# Fitting a minibinder to an OTU domain protein from Puccinia striiformis

How does a small protein hold a surface that mixes exposed backbone, oily side chains and charges? Backbone needs hydrogen-bond partners, nonpolar groups need cover, and charges are costly to bury alone. The OTU domain-containing protein of Puccinia striiformis presents all three at one site. Every structure and outcome here is computed, with a model's judgment standing in for an experiment.

The target sequence, possibly one domain of the protein: MSMNREQSKYANVRRRMVEEMERQEIYKNTKYLAVVADEVPYNQILANLAYTASPCHMKHWIVFPWHVALMANAFQRPVIHVSNHIMTTHLPLSHGPTNKAPIFLVYLEGRYHYNPFQFSGSVYPAPPISQSWFKWRSNVARDWEAVIQLNQEEWDQRFPVIPGITLNLEDGSSKD

The starting 71-residue minibinder: SNPGELFAPEALKGAKPGPHPVIWGDEDSDDPNIWRANLFEVDEDGELDLIEENFPITLEELKEIIEEVMQ

The predicted pose of the binder on its target:
């Protein structure tokens, strides 16, 4: 009952991601896939995303953070990943700016009662952009950087970049 | 492409046990204060449970959640 409803919603998201993988040439680039998907072949990734039977076997699980970057491209908006050790903005690789608000994926690894200091601005904060986006973005996608500049400034006021230390774990495409 | 359909349970598979909010902007609104969220909980076996679905949050609540995570 609730499983069937939830599975239907998830199948829609997966279908949209599959369609984007099939549409965009970047996902067929073996150099790109070697970096972000740990050399898993394109057809295997596509089959894993298209699989809709529930419950999923582990081999059909979405490989994070590859799927977060694909989600940004498929939904044509920023996808922002925040946890106590990951703070990354993923931008569309193949699409220019839209006026769509971002999706935030927030990973709570514990409950904390904290520090009254807050973000003070009137805009959502955006952590640093993933380094892979800078390597692989299309020309039309480059304009995204200007679109979120104020949002990055909001983040930077609260979490200034520390020289020589990367707080953003952009290489989240770790080995499985 | 309805924002209320933007559930990312597949992105949460293999996530560490605990609560995981997924938050998105309301696609049908230009108001920067209108956000939506799903709250998932991942158990020790990696199974996902949807605790609350498609509830509104404000931009201030989004910022508070980010502040809590980053503590």
């Amino acid at each position: 009952m609730s499983m069937n409803r939830e599975q239907s919603k998830y199948a829609n998201v997966r279908r949209r991601m599959v369609e984007e993988m099939e549409r965009q040439e970047i996902y067929k680039n073996t150099k790109y896939l070697a970096v972000v998907a740990d050399e898993v072949p394109y057809n295997q990734i596509l089959a894993n995303l298209a699989y809709t039977a529930s419950p999923c076997h582990m081999k059909h699980w979405i490989v994070f953070p590859w799927h977060v970057a694909l989600m940004a491209n498929a939904f044509q908006r920023p996808v922002i990943h925040v946890s106590n050790h990951i703070m990354t903005t993923h931008l569309p690789l193949s699409h220019g700016p839209t006026n769509k608000a971002p999706i935030f994926l927030v990973y709570l690894e514990g409950r904390y009662h904290y520090n009254p200091f807050q973000f003070s601005g009137s805009v959502y904060p955006a952590p640093p952009i993933s380094q892979s986006w800078f390597k692989w973005r299309s020309n039309v996608a480059r304009d995204w950087e200007a679109v979120i500049q104020l949002n990055q400034e909001e983040w930077d006021q609260r979490f200034p970049v520390i020289p020589g230390i990367t707080l953003n774990l952009e290489d989240g495409s770790s080995k499985d | 492409s309805n924002p209320g359909e933007l559930f990312a349970p597949e992105a949460l598979k293999g996530a560490k046990p605990g609560p995981h909010p997924v938050i998105w902007g309301d696609e049908d609104s230009d108001d920067p204060n209108i956000w939506r969220a799903n709250l998932f909980e991942v158990d020790e076996d990696g199974e996902l449970d949807l605790i609350e679905e498609n509830f509104p949050i404000t931009l201030e609540e989004l910022k508070e959640i980010i502040e809590e995570v980053m503590q």

The starting design lays its first strand along a target strand, with a helix docked on either side. Each candidate makes replacements in the template, the best binder so far, and is compared with it.

## I23T

How does threonine fare in the binder's first strand? Predicted affinity is far lower, and the candidate is dropped. I23 makes a backbone hydrogen bond with target F104, whereas the variant has no reliable placement. Threonine keeps that backbone, so the likely cost is a smaller, more polar side chain in a hydrophobic setting.

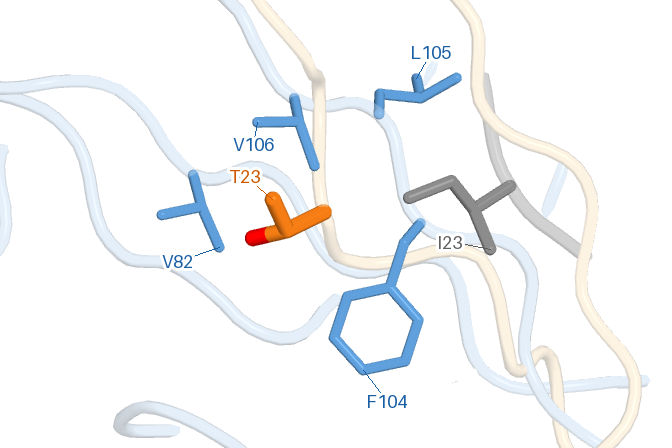
I23T overlaid on the earlier pose near target F104 and V106, with the old side chain gray, the new one orange and target residues blue. Dashes in these pictures mark polar contacts in a single prediction; the text counts only contacts that most of the models share.

## E10D+E27K

What happens when one binder glutamate is shortened and another becomes lysine? The calculation strongly disfavors the pair. In the template, E10 forms a salt bridge with target R14, and E27 with target R77. The model cannot dock the variant convincingly. Shorter reach or charge repulsion could be responsible, but the two cannot be separated.

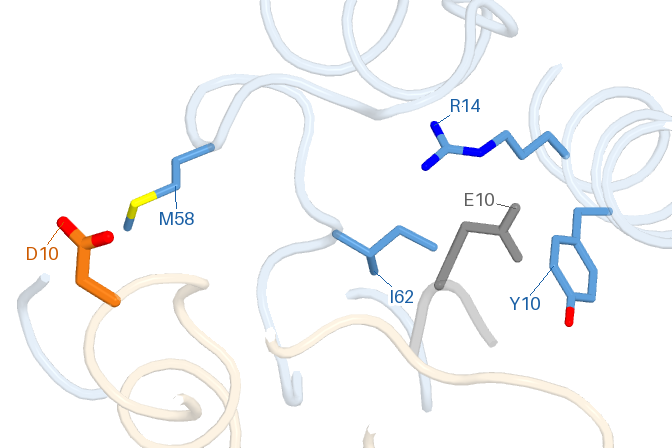
E10D overlaid on the earlier pose, with target Y10 and R14.

## K63D+E64D

Do two aspartates suit the second helix? This candidate ranks worse and has no dependable pose. Binder K63 had rested on target F119 and P125 and hydrogen-bonded to the backbone of G121, while binder E64 only grazed target Q118. Aspartate lacks lysine's reach and favors helices less than either original residue, so both replacements may contribute.

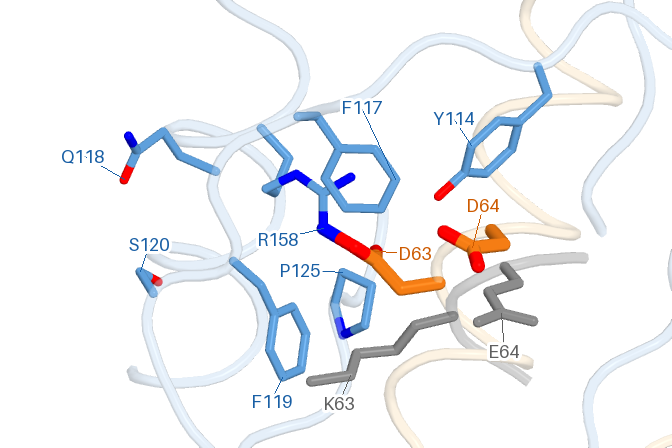
K63D+E64D beside target Q118, F119 and P125.

## P19A

What does alanine do at the start of the first strand? The score is essentially unchanged, so the template stays. A19 keeps the backbone hydrogen bond to target L108 but loses proline's packing against it. The backbone pairing appears to matter more than the ring.

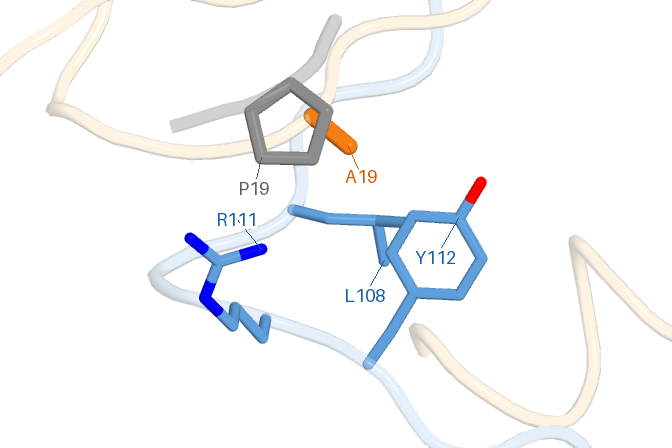
P19A near target L108, R111 and Y112.

## P3I

And isoleucine near the binder's N-terminus? The candidate is superior by the score and becomes the template. P3 had no consistent target partner, while I3 packs against target F75. Covering that aromatic ring plausibly helps, though binder Q71 also gains a backbone hydrogen bond with target Y112.

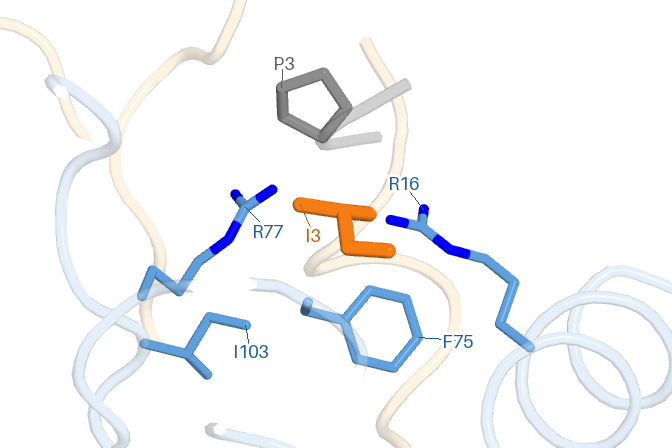
P3I with target F75, R77 and I103.

## W35Y

Can tyrosine stand in for the second strand's tryptophan? By the model, this candidate is less likely to bind. W35 spans target P102, F104 and Y124, but the smaller Y35 misses Y124. Binder E27 also loses its salt bridge to target R77. Tryptophan's broad ring probably suits the width of this patch, and it stays.

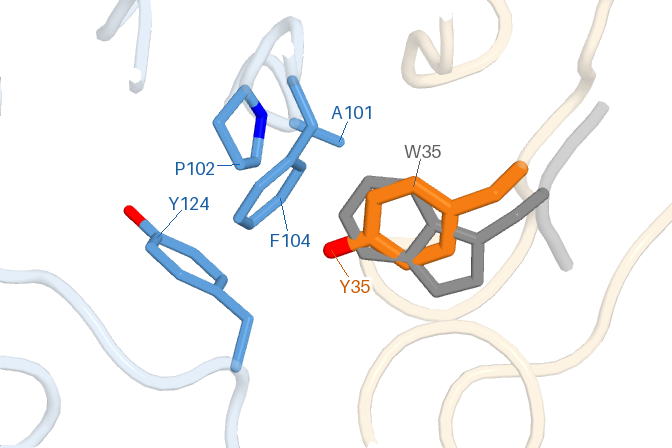
W35Y with target P102, F104 and Y124.

## K63R

How does arginine compare with lysine in the second helix? It is inferior by the score. R63 keeps lysine's contacts, adding a hydrogen bond to the backbone of target V123 and a salt bridge to target E154. Meanwhile, binder I66 loses its packing on target F119, and binder E67 its hydrogen bond to that residue. The bulkier group may be unsettling its neighbors.

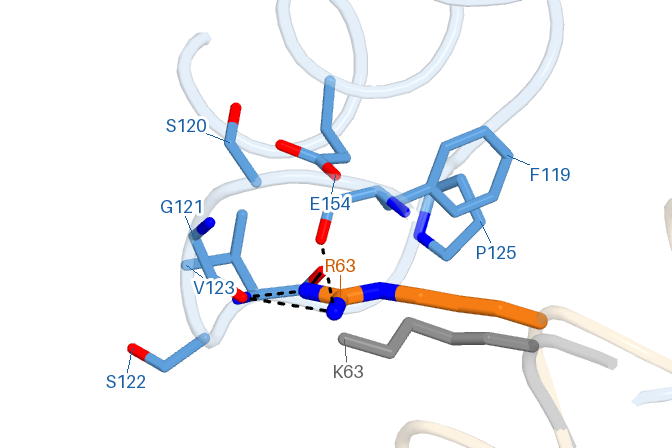
K63R among target F119, G121, V123 and E154.

## K16P+P21L

What if the binder gains a proline in a loop and loses one from its first strand? Predicted affinity is far higher, making this the new template, with I3 retained.

P16 still packs on target Y107 but gives up lysine's salt bridge to target E109. L21 keeps the backbone bond to target V106 and the packing on L108, while no longer packing on V106. These contacts do not explain the gain. Proline may stiffen the loop, and leucine, which has a backbone NH, may make a more regular strand. Neither replacement is tested alone.

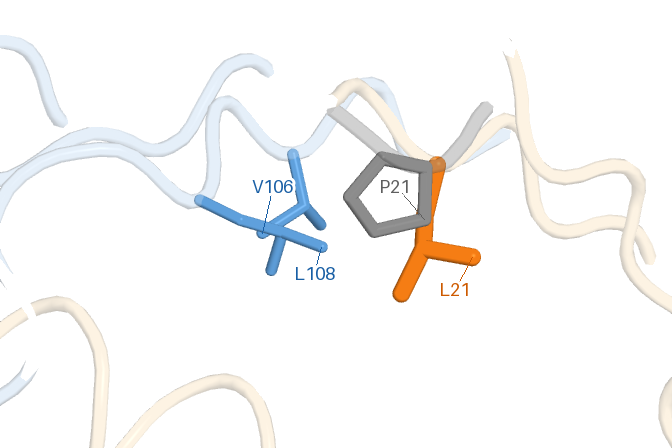
P21L beside target V106 and L108.

## G25P+E67D

How do a strand proline and a shorter helix acid work together? The candidate ranks about level with the template and is not adopted. P25 packs on target A101, which glycine only brushed. D67 keeps the salt bridge to target R158 but loses glutamate's hydrogen bond to the backbone of F119. The changes may be minor or may offset each other.

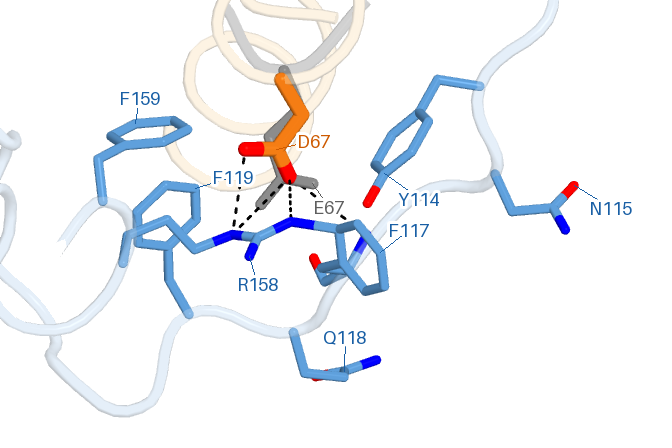
E67D with target Q118, F119 and R158.

## E10Y+G14W

What comes of adding aromatics to the first helix and the following loop? The calculation has no real preference, and the template stands. Tyrosine gives up binder E10's salt bridge to target R14 but packs on target R14, M17 and L49. W14 reaches target S54, H57, H60 and W66, far beyond glycine's light touch. New packing may compensate for the lost charge pair, without any net gain.

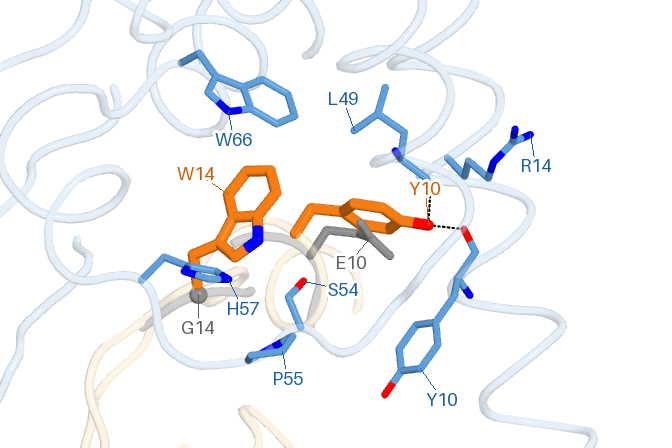
E10Y+G14W near target R14, L49, H57 and W66.

## H20F

How is phenylalanine received in the first strand? It ranks far worse. Binder H20 lies against target Y107, and F20 extends that contact to L105 and V106. However, binder E10 loses its packing on target V13 and R14. The more hydrophobic ring may disturb the first helix's seating, though the contacts hardly account for so large a drop.

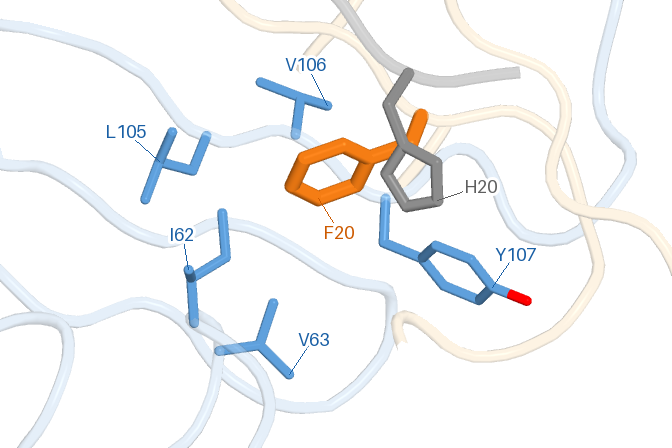
H20F beside target L105, V106 and Y107.

## F7L

Does leucine serve in place of the first helix's phenylalanine? Predicted affinity holds steady, and F7 is kept. Both side chains pack on target M71, F75 and I103, and leucine also touches V13. This nonpolar patch apparently does not require an aromatic partner.

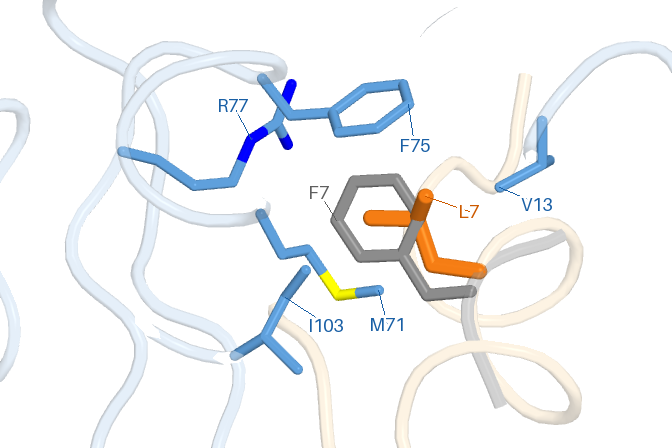
F7L with target V13, M71, F75 and I103.

## E67D

What does this replacement do by itself? The candidate again ranks alongside the template, which stays. Binder D67 holds the salt bridge to target R158 and packs on F117, losing the contacts with Q118 and F119. Glutamate's extra length seems dispensable.

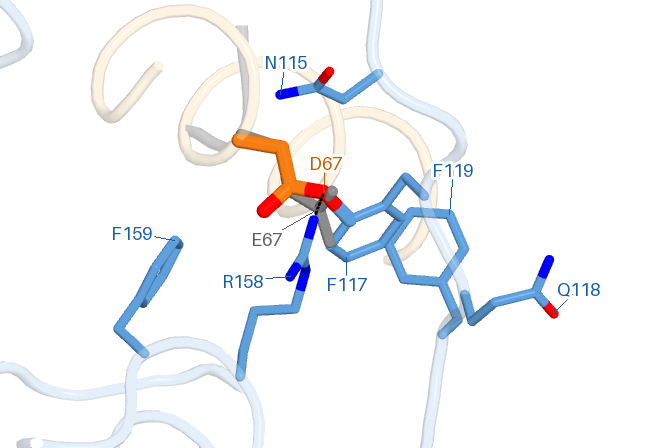
E67D near target F117, F119 and R158.

## E67Q

What if the same position is uncharged? The model finds binding about as likely as before, so E67 remains. Q67 packs on target F117 and F159, without the salt bridge to R158 or the hydrogen bond to F119. Even the charge appears optional here.

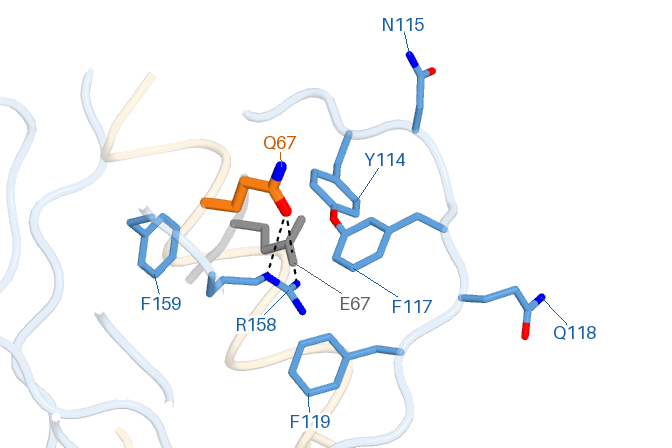
E67Q near target F117, R158 and F159.

## P32G+I65V

How does the binder respond to smaller residues in a loop and the second helix? The pair is disfavored by the calculation. P32 only skimmed target S122, and G32 has no lasting contact. V65 packs on target Y112, whereas I65 brushed V106 and L108. These small shifts explain little, and the cost may lie in a looser loop or weaker packing within the binder.

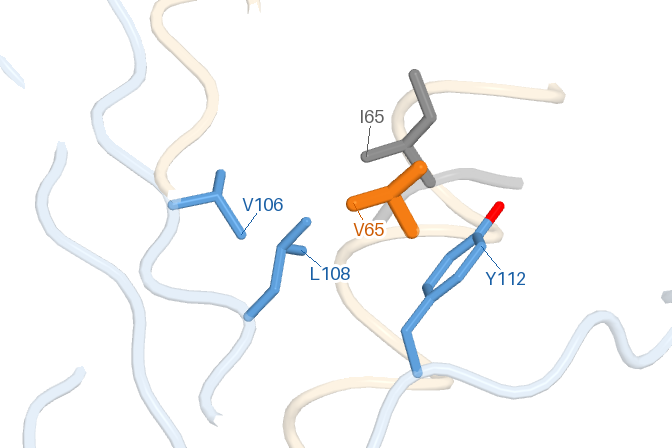
I65V with target V106, L108 and Y112.

## F7G+L39M

What about glycine in the first helix and methionine in the second strand? The score barely moves, and neither is carried forward. G7 abandons the packing on target M71, F75 and I103, while M39, like leucine, scarcely reaches target L108. Binder E5 gains contacts with target N12, V13 and R16, which may compensate.

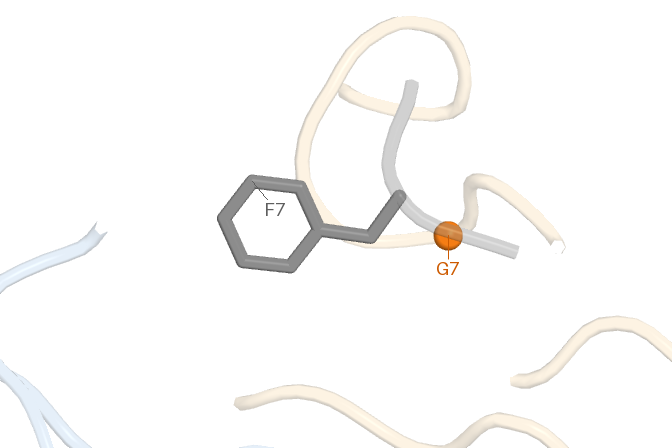
F7G, with the old binder overlaid on the new pose and no target residue close enough to draw.

## A15I+E68P

How do a loop isoleucine and a proline late in the second helix fare? The result is roughly a tie, leaving the template in place. I15 packs on target F64. P68 meets target M87, W155 and F159, whereas E68 hovered near target G110 to Y112. The pose shifts and the first helix loses some contacts, so the new packing looks like a trade.

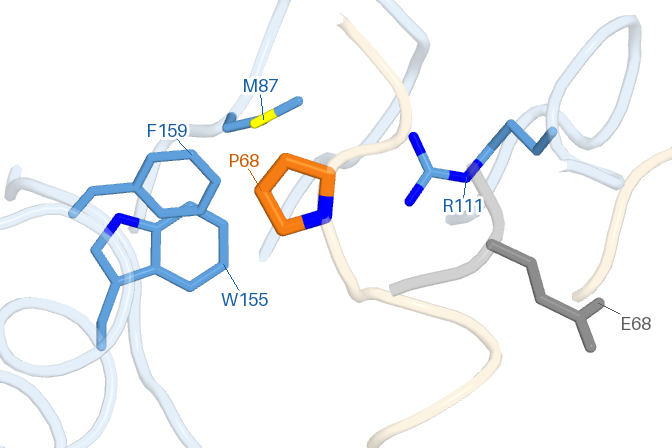
E68P near target M87, W155 and F159, with the old binder overlaid on the new pose.

## L62D+E68D

What follows from aspartates in the middle and near the end of the second helix? Predicted affinity is lower. Binder L62 had packed on target F104, and neither aspartate finds a stable partner. The pose moves, with binder I66 leaving target F104 and binder L59 leaving target S122 and V123. Charge in a hydrophobic cluster is the likelier cause, although E68D may contribute.

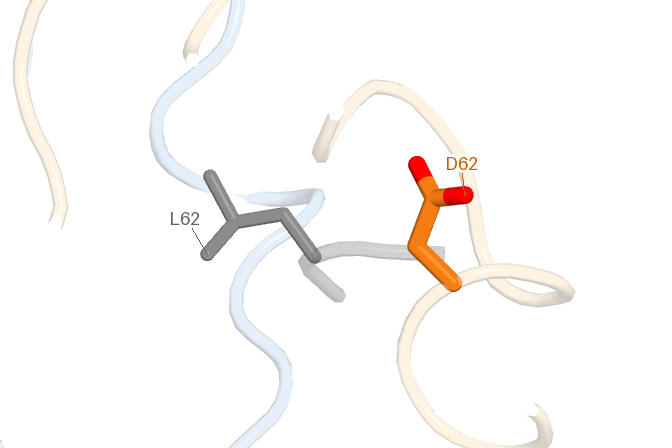
L62D, with the old binder overlaid on the new pose and no target residue near enough to draw.

## What this target wants

The best design is P3I+K16P+P21L. It ranks far better than the start, and its interface is predicted with confidence.

Its sequence: SNIGELFAPEALKGAPPGPHLVIWGDEDSDDPNIWRANLFEVDEDGELDLIEENFPITLEELKEIIEEVMQ

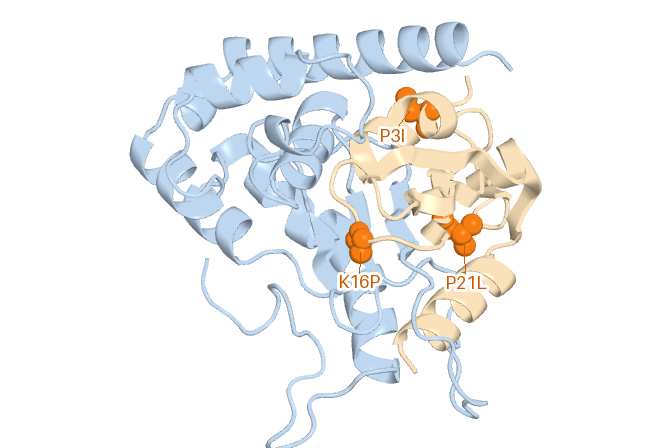
The final complex, with the target pale blue, the binder pale orange and side chains that differ from the start as orange spheres.

The predictions favor a paired strand surrounded by hydrophobic packing. Binder positions 19, 21 and 23 make backbone bonds to target L108, V106 and F104. Binder I23, W35, L62 and I66 cover target F104, and large nonpolar side chains seem to suit them. Binder L59, V69 and M70 extend that surface, with M70 reaching target W155 and F159.

The calculation also favors binder P16 and L21 together, histidine over phenylalanine at 20, and lysine over arginine at 63. It prefers isoleucine to proline at 3, although the contact with target F75 does not persist in the final model. Binder positions 7, 19 and 67 are tolerant of the replacements tried.

By these predictions, avoid threonine at 23 and a smaller ring at 35. Be wary of aspartate at 62 or 63, and of E10D+E27K and P32G+I65V, though all of these are tested only in pairs. Extra contacts alone do not reliably raise predicted affinity at this site.